Client: The target is an NAD(P)-binding domain-containing protein from unclassified Rotaria.

Target sequence: MATATENIQGNIVILGATGATGLQLVEQALARGYRVTAPVRNLKKLKHIENKNLEVVQCDLMNPIDLAKHMKGRTAVLSALGYPGYTIWPITFYEDSIRSIVTAMRQANIKRFIGITSK

Starting binder: DDLYTDSYVFELFFHDNGALIGFEVDKDDDGERSYDLYYYSDDDYEEYDSDEEEIKKLMYKILSENFPEDDADFIFEMFAIVMKAFRQ

The predicted pose of the binder on its target:
């Protein structure tokens, strides 16, 4: 049986959604007809955004089991957490959050990752 | 006016096939943006420095040549989202 997402443009997980860059990504993705899942630590930071296609969930990004639950069945992960460019997949992690994200993506079987950084 | 100019790096990449595509956005004294697109795969490296419209064409060409059509279309749509997000 096909999943509920089979005929939908997509549901994108956006990390760092409470930051300036992340908020813009949320708004632009919604404007293009995507559903957005925004895992955040503090729900109150995004409470002023009301959109039926936006799901804001409370999540500790350092808990990959919890994070993976919100990635399952999603189209891709977009990250505005400010990672250095080409370091997303190194065998040595610089931040525990990067390790958690990779672990969660593997558990949820999500292979599309788009990272955004600024200098 | 002698105010500083800002430089921004957007790295948009997709690892499904082991390839990486990215771009850098620079902002001159007049607030005009220019773009540096790069593509990395298996130690190969291609880089292009141009305006937004030419970069869009080059990016789509690279994606079409190296990714399945559905993945190329998705990545290009994410590029458009990122570009619009940074115009705010």
């Amino acid at each position: 049986m096909a999943t509920a997402t089979e005929n939908i443009q997509g549901n994108i997980v956006i990390l760092g959604a409470t930051g300036a860059t992340g908020l813009q990504l949320v708004e632009q993705a919604l404007a293009r007809g995507y559903r957005v899942t925004a895992p955040v630590r503090n729900l109150k930071k995004l409470k002023h955004i009301e959109n039926k296609n936006l799901e804001v969930v409370q999540c500790d990004l350092m808990n990959p089991i919890d994070l993976a639950k919100h990635m399952k069945g999603r189209t891709a992960v977009l990250s505005a957490l400010g990672y250095p460019g080409y370091t997303i997949w190194p065998i040595t992690f610089y931040e525990d959050s990067i390790r958690s994200i990779v672990t969660a993506m593997r558990q949820a079987n999500i292979k599309r990752f788009i990272g955004i950084t600024s200098k | 006016d002698d105010l500083y100019t800002d430089s921004y790096v957007f790295e948009l990449f997709f690892h499904d096939n082991g390839a990486l595509i990215g771009f850098e956005v620079d902002k001159d004294d007049d607030g005009e943006r220019s773009y540096d697109l790069y593509y990395y795969s298996d130690d190969d490296y291609e880089e292009y420095d141009s305006d937004e419209e030419e970069i869009k064409k080059l990016m789509y060409k690279i994606l079409s040549e190296n990714f399945p059509e559905d993945d190329a279309d998705f990545i290009f749509e994410m590029f458009a989202i990122v570009m619009k997000a940074f115009r705010q």

Consultant: Every structure and outcome discussed here is a computed prediction, plausible but unconfirmed by measurement.

Client: The first variant changes binder Phe13 to Ile and Phe14 to Asp, both in the first strand. Phe13 rests against target Ile88 and Phe113, and Phe14 against target Arg112. What happens?

Consultant: Predicted binding is about the same, so the starting design remains the incumbent, the design to beat. Ile13 still meets target Ile88 and forms a backbone hydrogen bond with Phe113, while Asp14 only grazes target Lys111. Neither ring seems essential here.

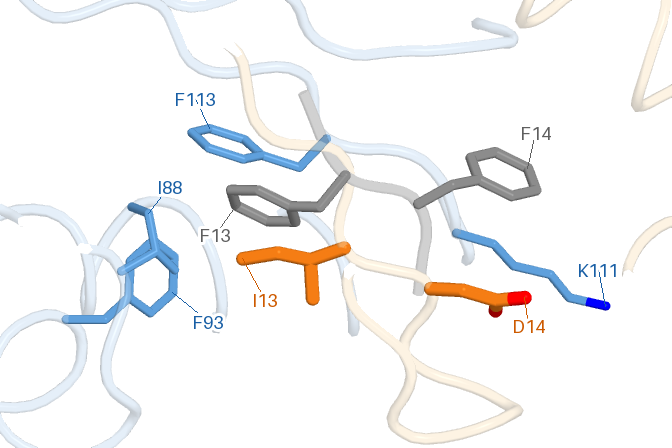
Binder Phe13 to Ile and Phe14 to Asp, with old side chains gray, new ones orange, and target Ile88, Phe93, Lys111 and Phe113 blue. Dashes in these pictures mark polar contacts in a single prediction; only those that persist from model to model count as bonds in the text.

Client: What about Phe14 to Leu with His15 to Met? Binder His15, in the loop after that strand, touches and hydrogen-bonds to target Trp89.

Consultant: This is a far better predicted binder and becomes the incumbent. Leu14 retains the contact with target Arg112. Met15 lies against target Val102, Met105, Arg106 and Lys111, bonding to the Lys111 backbone. Binder Leu3 also gains target Ala20, Thr21 and Gln24. A flexible, nonpolar methionine plausibly suits the patch around Val102, though the two mutations share the credit.

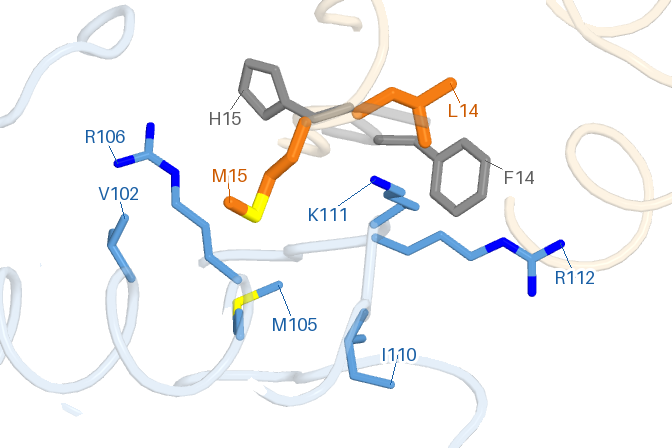
Binder His15 to Met and Phe14 to Leu, with target Val102, Met105, Arg106, Lys111 and Arg112.

Client: Next come Glu11 to Asp, Met15 to Asp and Tyr40 to Phe. Binder Glu11 touches target Tyr86 and bonds to the Gly115 backbone, Met15 occupies that patch, and third-strand Tyr40 meets target Ile88.

Consultant: The variant is predicted to bind far more weakly. The binder shifts, Asp11 only brushes the target strand, and neither Asp15 nor Phe40 holds a contact. Charge at position 15 is one suspect among three changes.

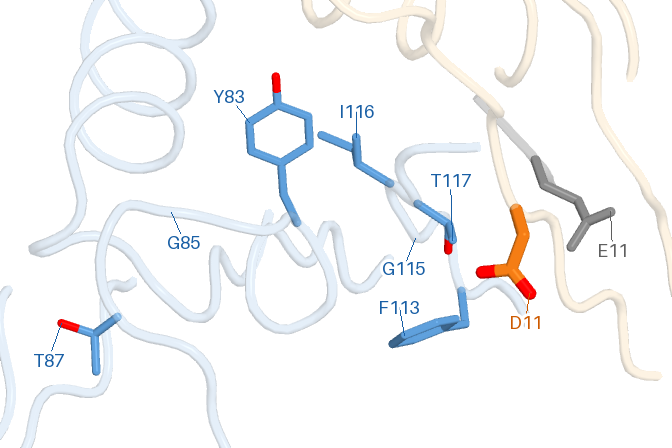
Binder Glu11 to Asp, with target Phe113, Gly115, Ile116 and Thr117.

Client: And Met15 to Asp alone, replacing the side chain beside target Val102 and Met105?

Consultant: That is expected to reduce affinity greatly, and the binder has no reliable placement. A short, charged side chain probably cannot replace methionine on this largely nonpolar surface, even with target Arg106 and Lys111 nearby.

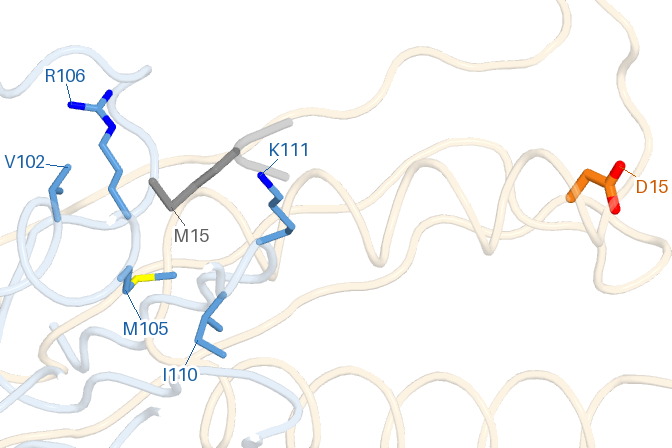
Binder Met15 to Asp, overlaid on the earlier pose beside target Val102, Met105, Arg106 and Lys111.

Client: How about Ser7 to Thr, Val9 to Asn and Gly22 to Val? Binder Ser7 and Val9 pair with the backbones of target Lys119 and Thr117, and Val9 touches target Tyr86. Gly22, in the binder's second strand, has no lasting contact.

Consultant: It is a much poorer predicted binder, with no trustworthy pose to inspect. Asparagine favors strands less than valine does, and added bulk at position 22 might disturb the fold, but neither effect is isolated.

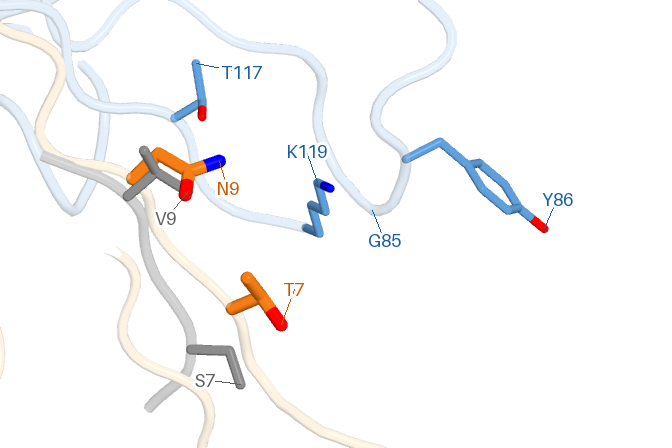
Binder Val9 to Asn and Ser7 to Thr, with target Gly85, Tyr86, Thr117 and Lys119.

Client: Suppose Ser7 to Thr and Val9 to Asn come with Phe74 to Tyr instead. Phe74, in the binder's second helix, nestles among target Ile12, Tyr34, Thr75, Ala76 and Arg112.

Consultant: Predicted binding is again far weaker, and the placement is uncertain. Tyrosine's hydroxyl may be awkward in that partly nonpolar site, though the strand mutations could also contribute.

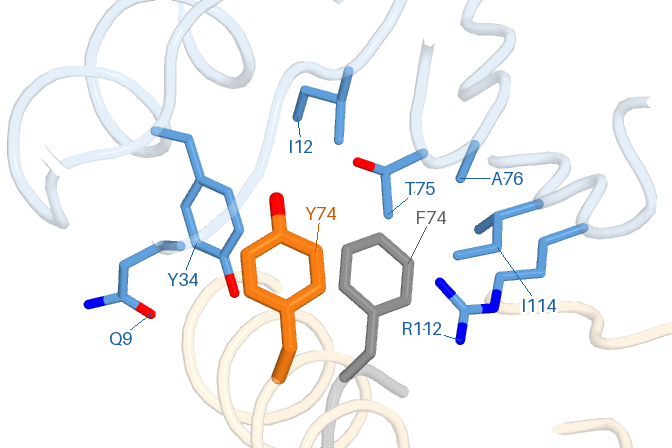
Binder Phe74 to Tyr, overlaid on the earlier pose among target Ile12, Tyr34, Thr75, Ala76 and Arg112.

Client: What if only Val9 to Asn and Phe74 to Tyr are made, at those same strand and helix contacts?

Consultant: This too is a far poorer predicted binder without a dependable pose. The loss therefore does not require Ser7 to Thr, but the other two mutations remain entangled.

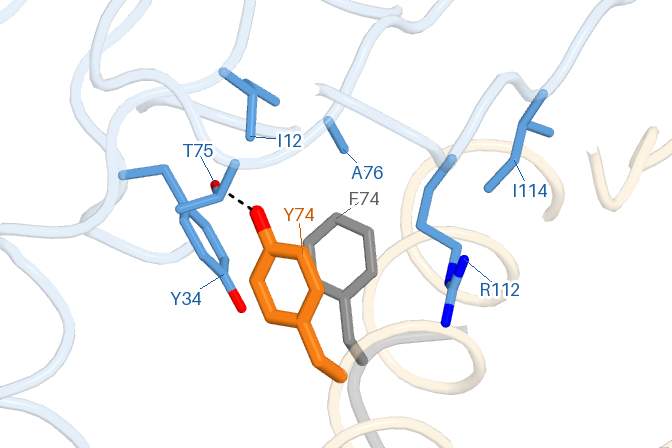
Binder Phe74 to Tyr, with target Ile12, Tyr34, Ala76 and Ile114.

Client: And Phe74 to Tyr with Glu11 to Asp, which shortens the binder side chain lying against target Tyr86?

Consultant: The pair is expected to reduce affinity sharply. In a shifted pose, Tyr74 hydrogen-bonds to target Thr75 but leaves Ile12 and Tyr34. Asp11 keeps its backbone bond to target Gly115 but loses Tyr86. The new polar bond may not repay the lost packing.

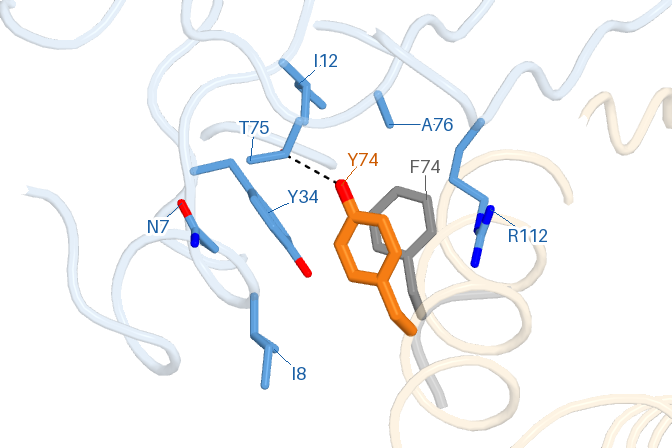
Binder Phe74 to Tyr, with target Ile12, Tyr34, Thr75 and Arg112.

Client: What about Glu11 to Asp with Asp6 to His? Binder Asp6, early in the first strand, has no regular target partner.

Consultant: This variant is predicted to bind more weakly. His6 just skims target Lys119, Asp11 again lacks the contact with target Tyr86, and binder Asp26 loses its salt bridge to Lys119. Either the shorter reach at 11 or the removal of negative charge near that lysine could matter.

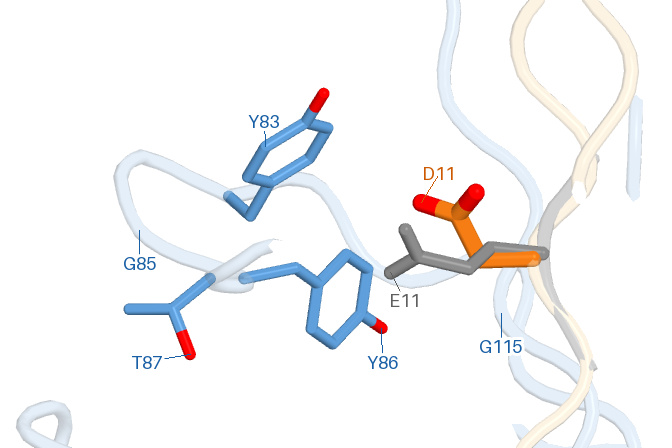
Binder Glu11 to Asp, with target Tyr86, Thr87 and Gly115.

Client: Now Asp6 to His comes with Met78 to Leu. From the second helix, binder Met78 contacts target Ile12, Tyr34, Leu78 and Ile114.

Consultant: It is a much poorer predicted binder. The new leucine touches the same residues, while binder Leu3 comes away from target Ala20, Thr21 and Gln24. The contacts at the mutated positions do not explain so large a drop.

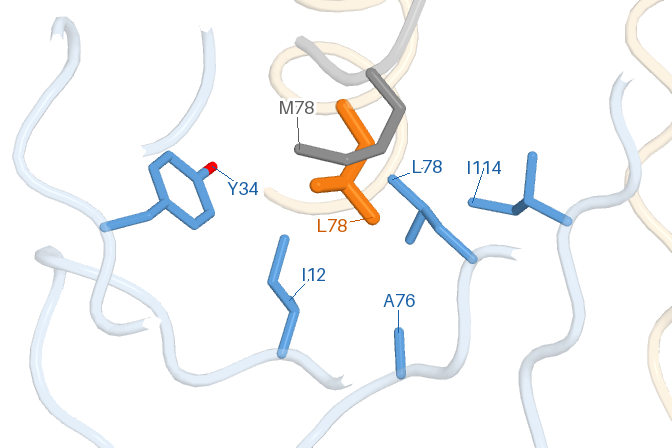
Binder Met78 to Leu, with target Ile12, Tyr34, Leu78 and Ile114.

Client: How do Tyr8 to Glu, Leu20 to Ile and Tyr40 to Ile fare? Binder Tyr8 lightly brushes target Thr117, Ser118 and Lys119, while Leu20 and Tyr40, in the binder's second and third strands, lean on target Ile88.

Consultant: They are expected to reduce affinity greatly. Glu8 makes only glancing contact, Ile20 switches to target Trp89, and Ile40 scarcely reaches Ile88. Poorer coverage of that hydrophobic target loop is one possible cause.

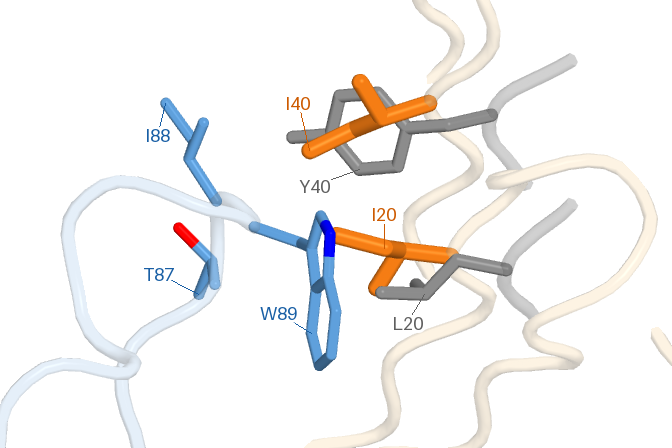
Binder Leu20 to Ile and Tyr40 to Ile, with target Thr87, Ile88 and Trp89.

Client: Next are Leu3 to Asn and Asp71 to Glu. Leu3, in the binder's opening loop, sits against target Ala20, Thr21 and Gln24. Asp71, in its second helix, forms a salt bridge with target Arg112.

Consultant: The variant is predicted to bind far more weakly. Glu71 preserves the bridge, but Asn3 finds no stable partner. Losing a nonpolar anchor on the target helix may be responsible, although contacts also disappear at binder Leu14, Asp26 and Phe86.

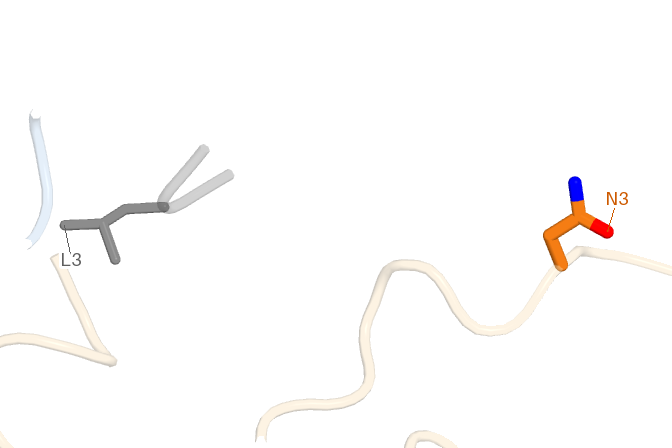
Binder Leu3 to Asn, with the old binder overlaid on the new pose.

Client: What of Phe13 to Leu, Asp70 to Leu and Phe86 to Ile? Binder Phe13 now touches target Trp89 and bonds to the Phe113 backbone. In the second helix, Asp70 grazes target Arg112, and Phe86 meets target Thr21, Ile116 and Ser118.

Consultant: Together they give a far poorer predicted binder. Leu13 keeps both interactions, but Leu70 and Ile86 hold none, and binder Asp71 loses its bridge to target Arg112. Position 86 may need the reach of a large ring.

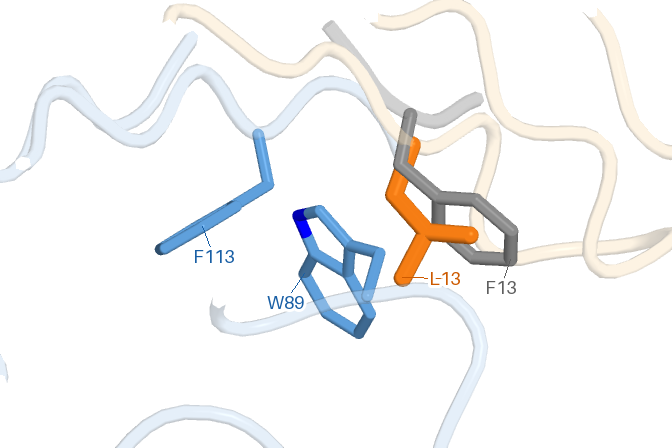
Binder Phe13 to Leu, with target Trp89 and Phe113.

Client: And Asp26 to Ala alone? This residue in the binder's second strand makes the salt bridge with target Lys119.

Consultant: It is expected to reduce affinity. Ala26 has no persistent contact, and binder Leu3 also leaves the target helix. The charge pair probably helps steady this incumbent's pose.

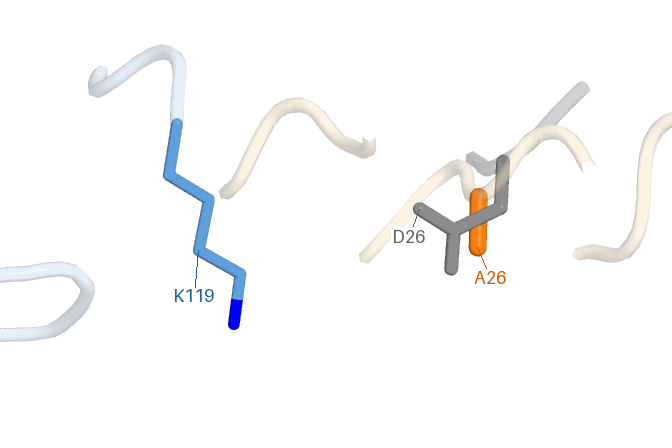
Binder Asp26 to Ala, with target Lys119.

Client: What about Phe10 to Met? Binder Phe10, in the first strand, lies against target Ile114.

Consultant: This variant is predicted to bind more tightly and becomes the incumbent. Met10 still touches target Ile114, and binder Gln88 regains a contact with target Gln24. A flexible chain may fit more comfortably than a rigid ring, but the contacts reveal little about why.

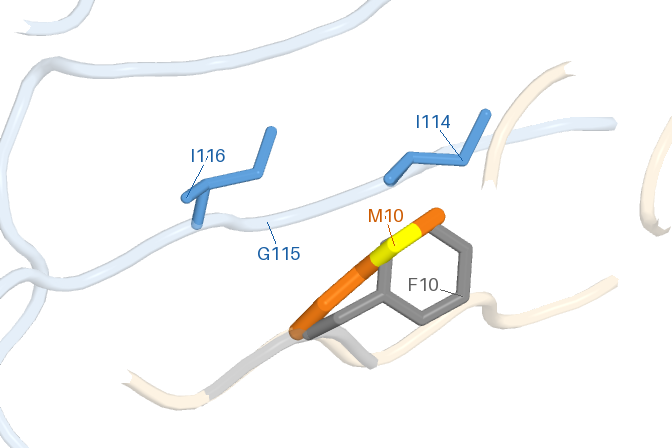
Binder Phe10 to Met, with target Ile114, Gly115 and Ile116.

Client: On that incumbent come Val9 to Asn, Glu11 to Asp and Ile75 to Val. Binder Val9 and Glu11 now make only their backbone bonds, to target Thr117 and Gly115. Ile75, in the binder's second helix, has no consistent contact.

Consultant: The result is a better predicted binder, and all three carry forward. Both backbone bonds survive, while Asp11 hydrogen-bonds to target Tyr86 and touches Ile88. Binder Phe13 gains target Ile91, and binder Leu20 gains target Ile88. Closer engagement of this loop may outweigh losing the binder's Asp26 salt bridge. Asn9 and Asp11 both appear in earlier losing variants, so their value seems to depend on their company, perhaps Met10 or Val75.

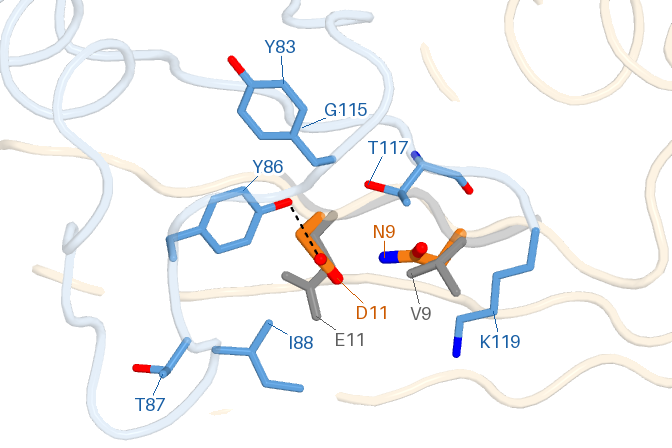
Binder Glu11 to Asp and Val9 to Asn, with target Tyr86, Ile88, Gly115 and Thr117.

Client: How does Met15 to Asp do in this setting? Binder Met15 currently contacts target Val102, Met105 and Lys111.

Consultant: It is predicted to bind far more weakly, once more without a credible pose. The apparent preference for a nonpolar side chain here holds in both backgrounds.

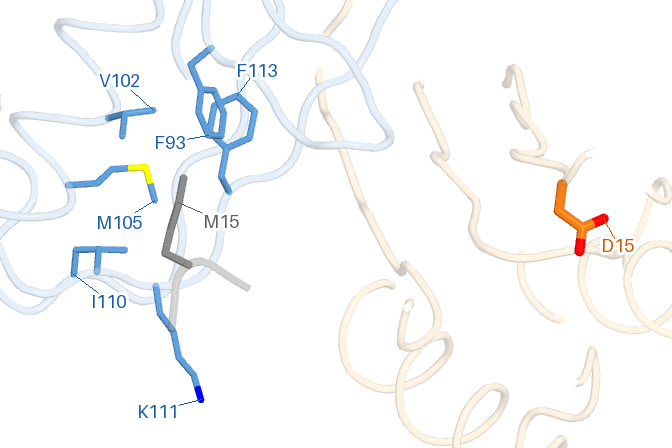
Binder Met15 to Asp, overlaid on the earlier pose beside target Val102, Met105, Ile110 and Lys111.

Client: What about Ser7 to Thr with Gln88 to Thr? Binder Ser7 bonds to the backbone of target Lys119, and the binder's terminal Gln88 touches target Gln24.

Consultant: The pair is expected to enhance affinity, giving a new incumbent. Thr7 keeps the bond and also rests against target Lys119, while Thr88 lets go of Gln24. Binder Met10 gains target Ile116, and binder Tyr38 gains target Ile88. Threonine's extra methyl and liking for strands may help in this background, though neither mutation is isolated.

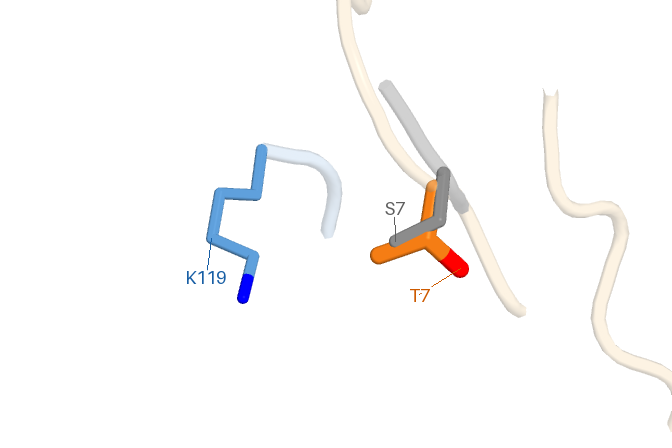
Binder Ser7 to Thr, with target Lys119.

Client: Which design comes out best overall?

Consultant: This incumbent, a far better predicted binder than the start, with a confidently modelled interface. It carries Ser7 to Thr, Val9 to Asn, Phe10 to Met, Glu11 to Asp, Phe14 to Leu, His15 to Met, Ile75 to Val and Gln88 to Thr.

Final binder: DDLYTDTYNMDLFLMDNGALIGFEVDKDDDGERSYDLYYYSDDDYEEYDSDEEEIKKLMYKILSENFPEDDADFVFEMFAIVMKAFRT

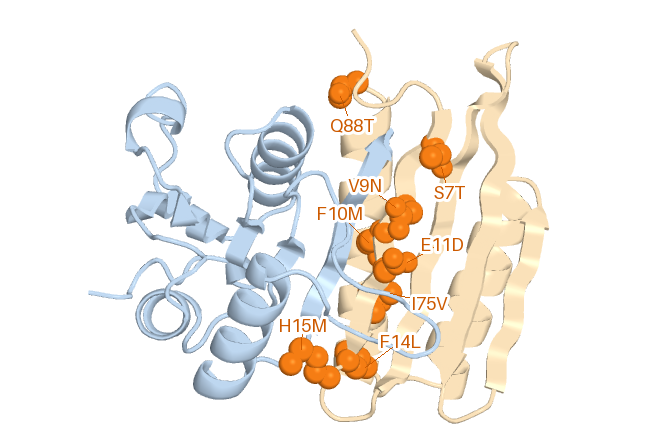
The whole final complex, with the target pale blue, the binder pale orange, and side chains that differ from the start as orange spheres.

Client: So what does this target want from a binder?

Consultant: The predictions favor a strand whose positions 7, 9, 11 and 13 pair with the backbone of target Lys119, Thr117, Gly115 and Phe113. They favor methionine at binder position 15, against target Val102 and Met105, and at 10, against target Ile114. Hydrophobic or aromatic side chains at binder positions 13, 20, 38 and 40 cover the target loop around Ile88.

The favored helix presents a nonpolar face of binder Phe74, Met78, Ile81, Val82 and Phe86, edged by acidic residues at 71 and 77 for target Arg112 and Arg32. Binder Leu3 adds a grip near target Thr21.

The clearest thing to avoid is aspartate at binder position 15. Removing Asp26 while it bridges to the target also weakens predicted binding. Asn3, Tyr74, Leu78 and Ile86 in the binder look unfavorable, though they appear only alongside other mutations. Binder Thr7, Asn9 and Asp11 occur in both gains and losses, so they are best judged together with their neighbors.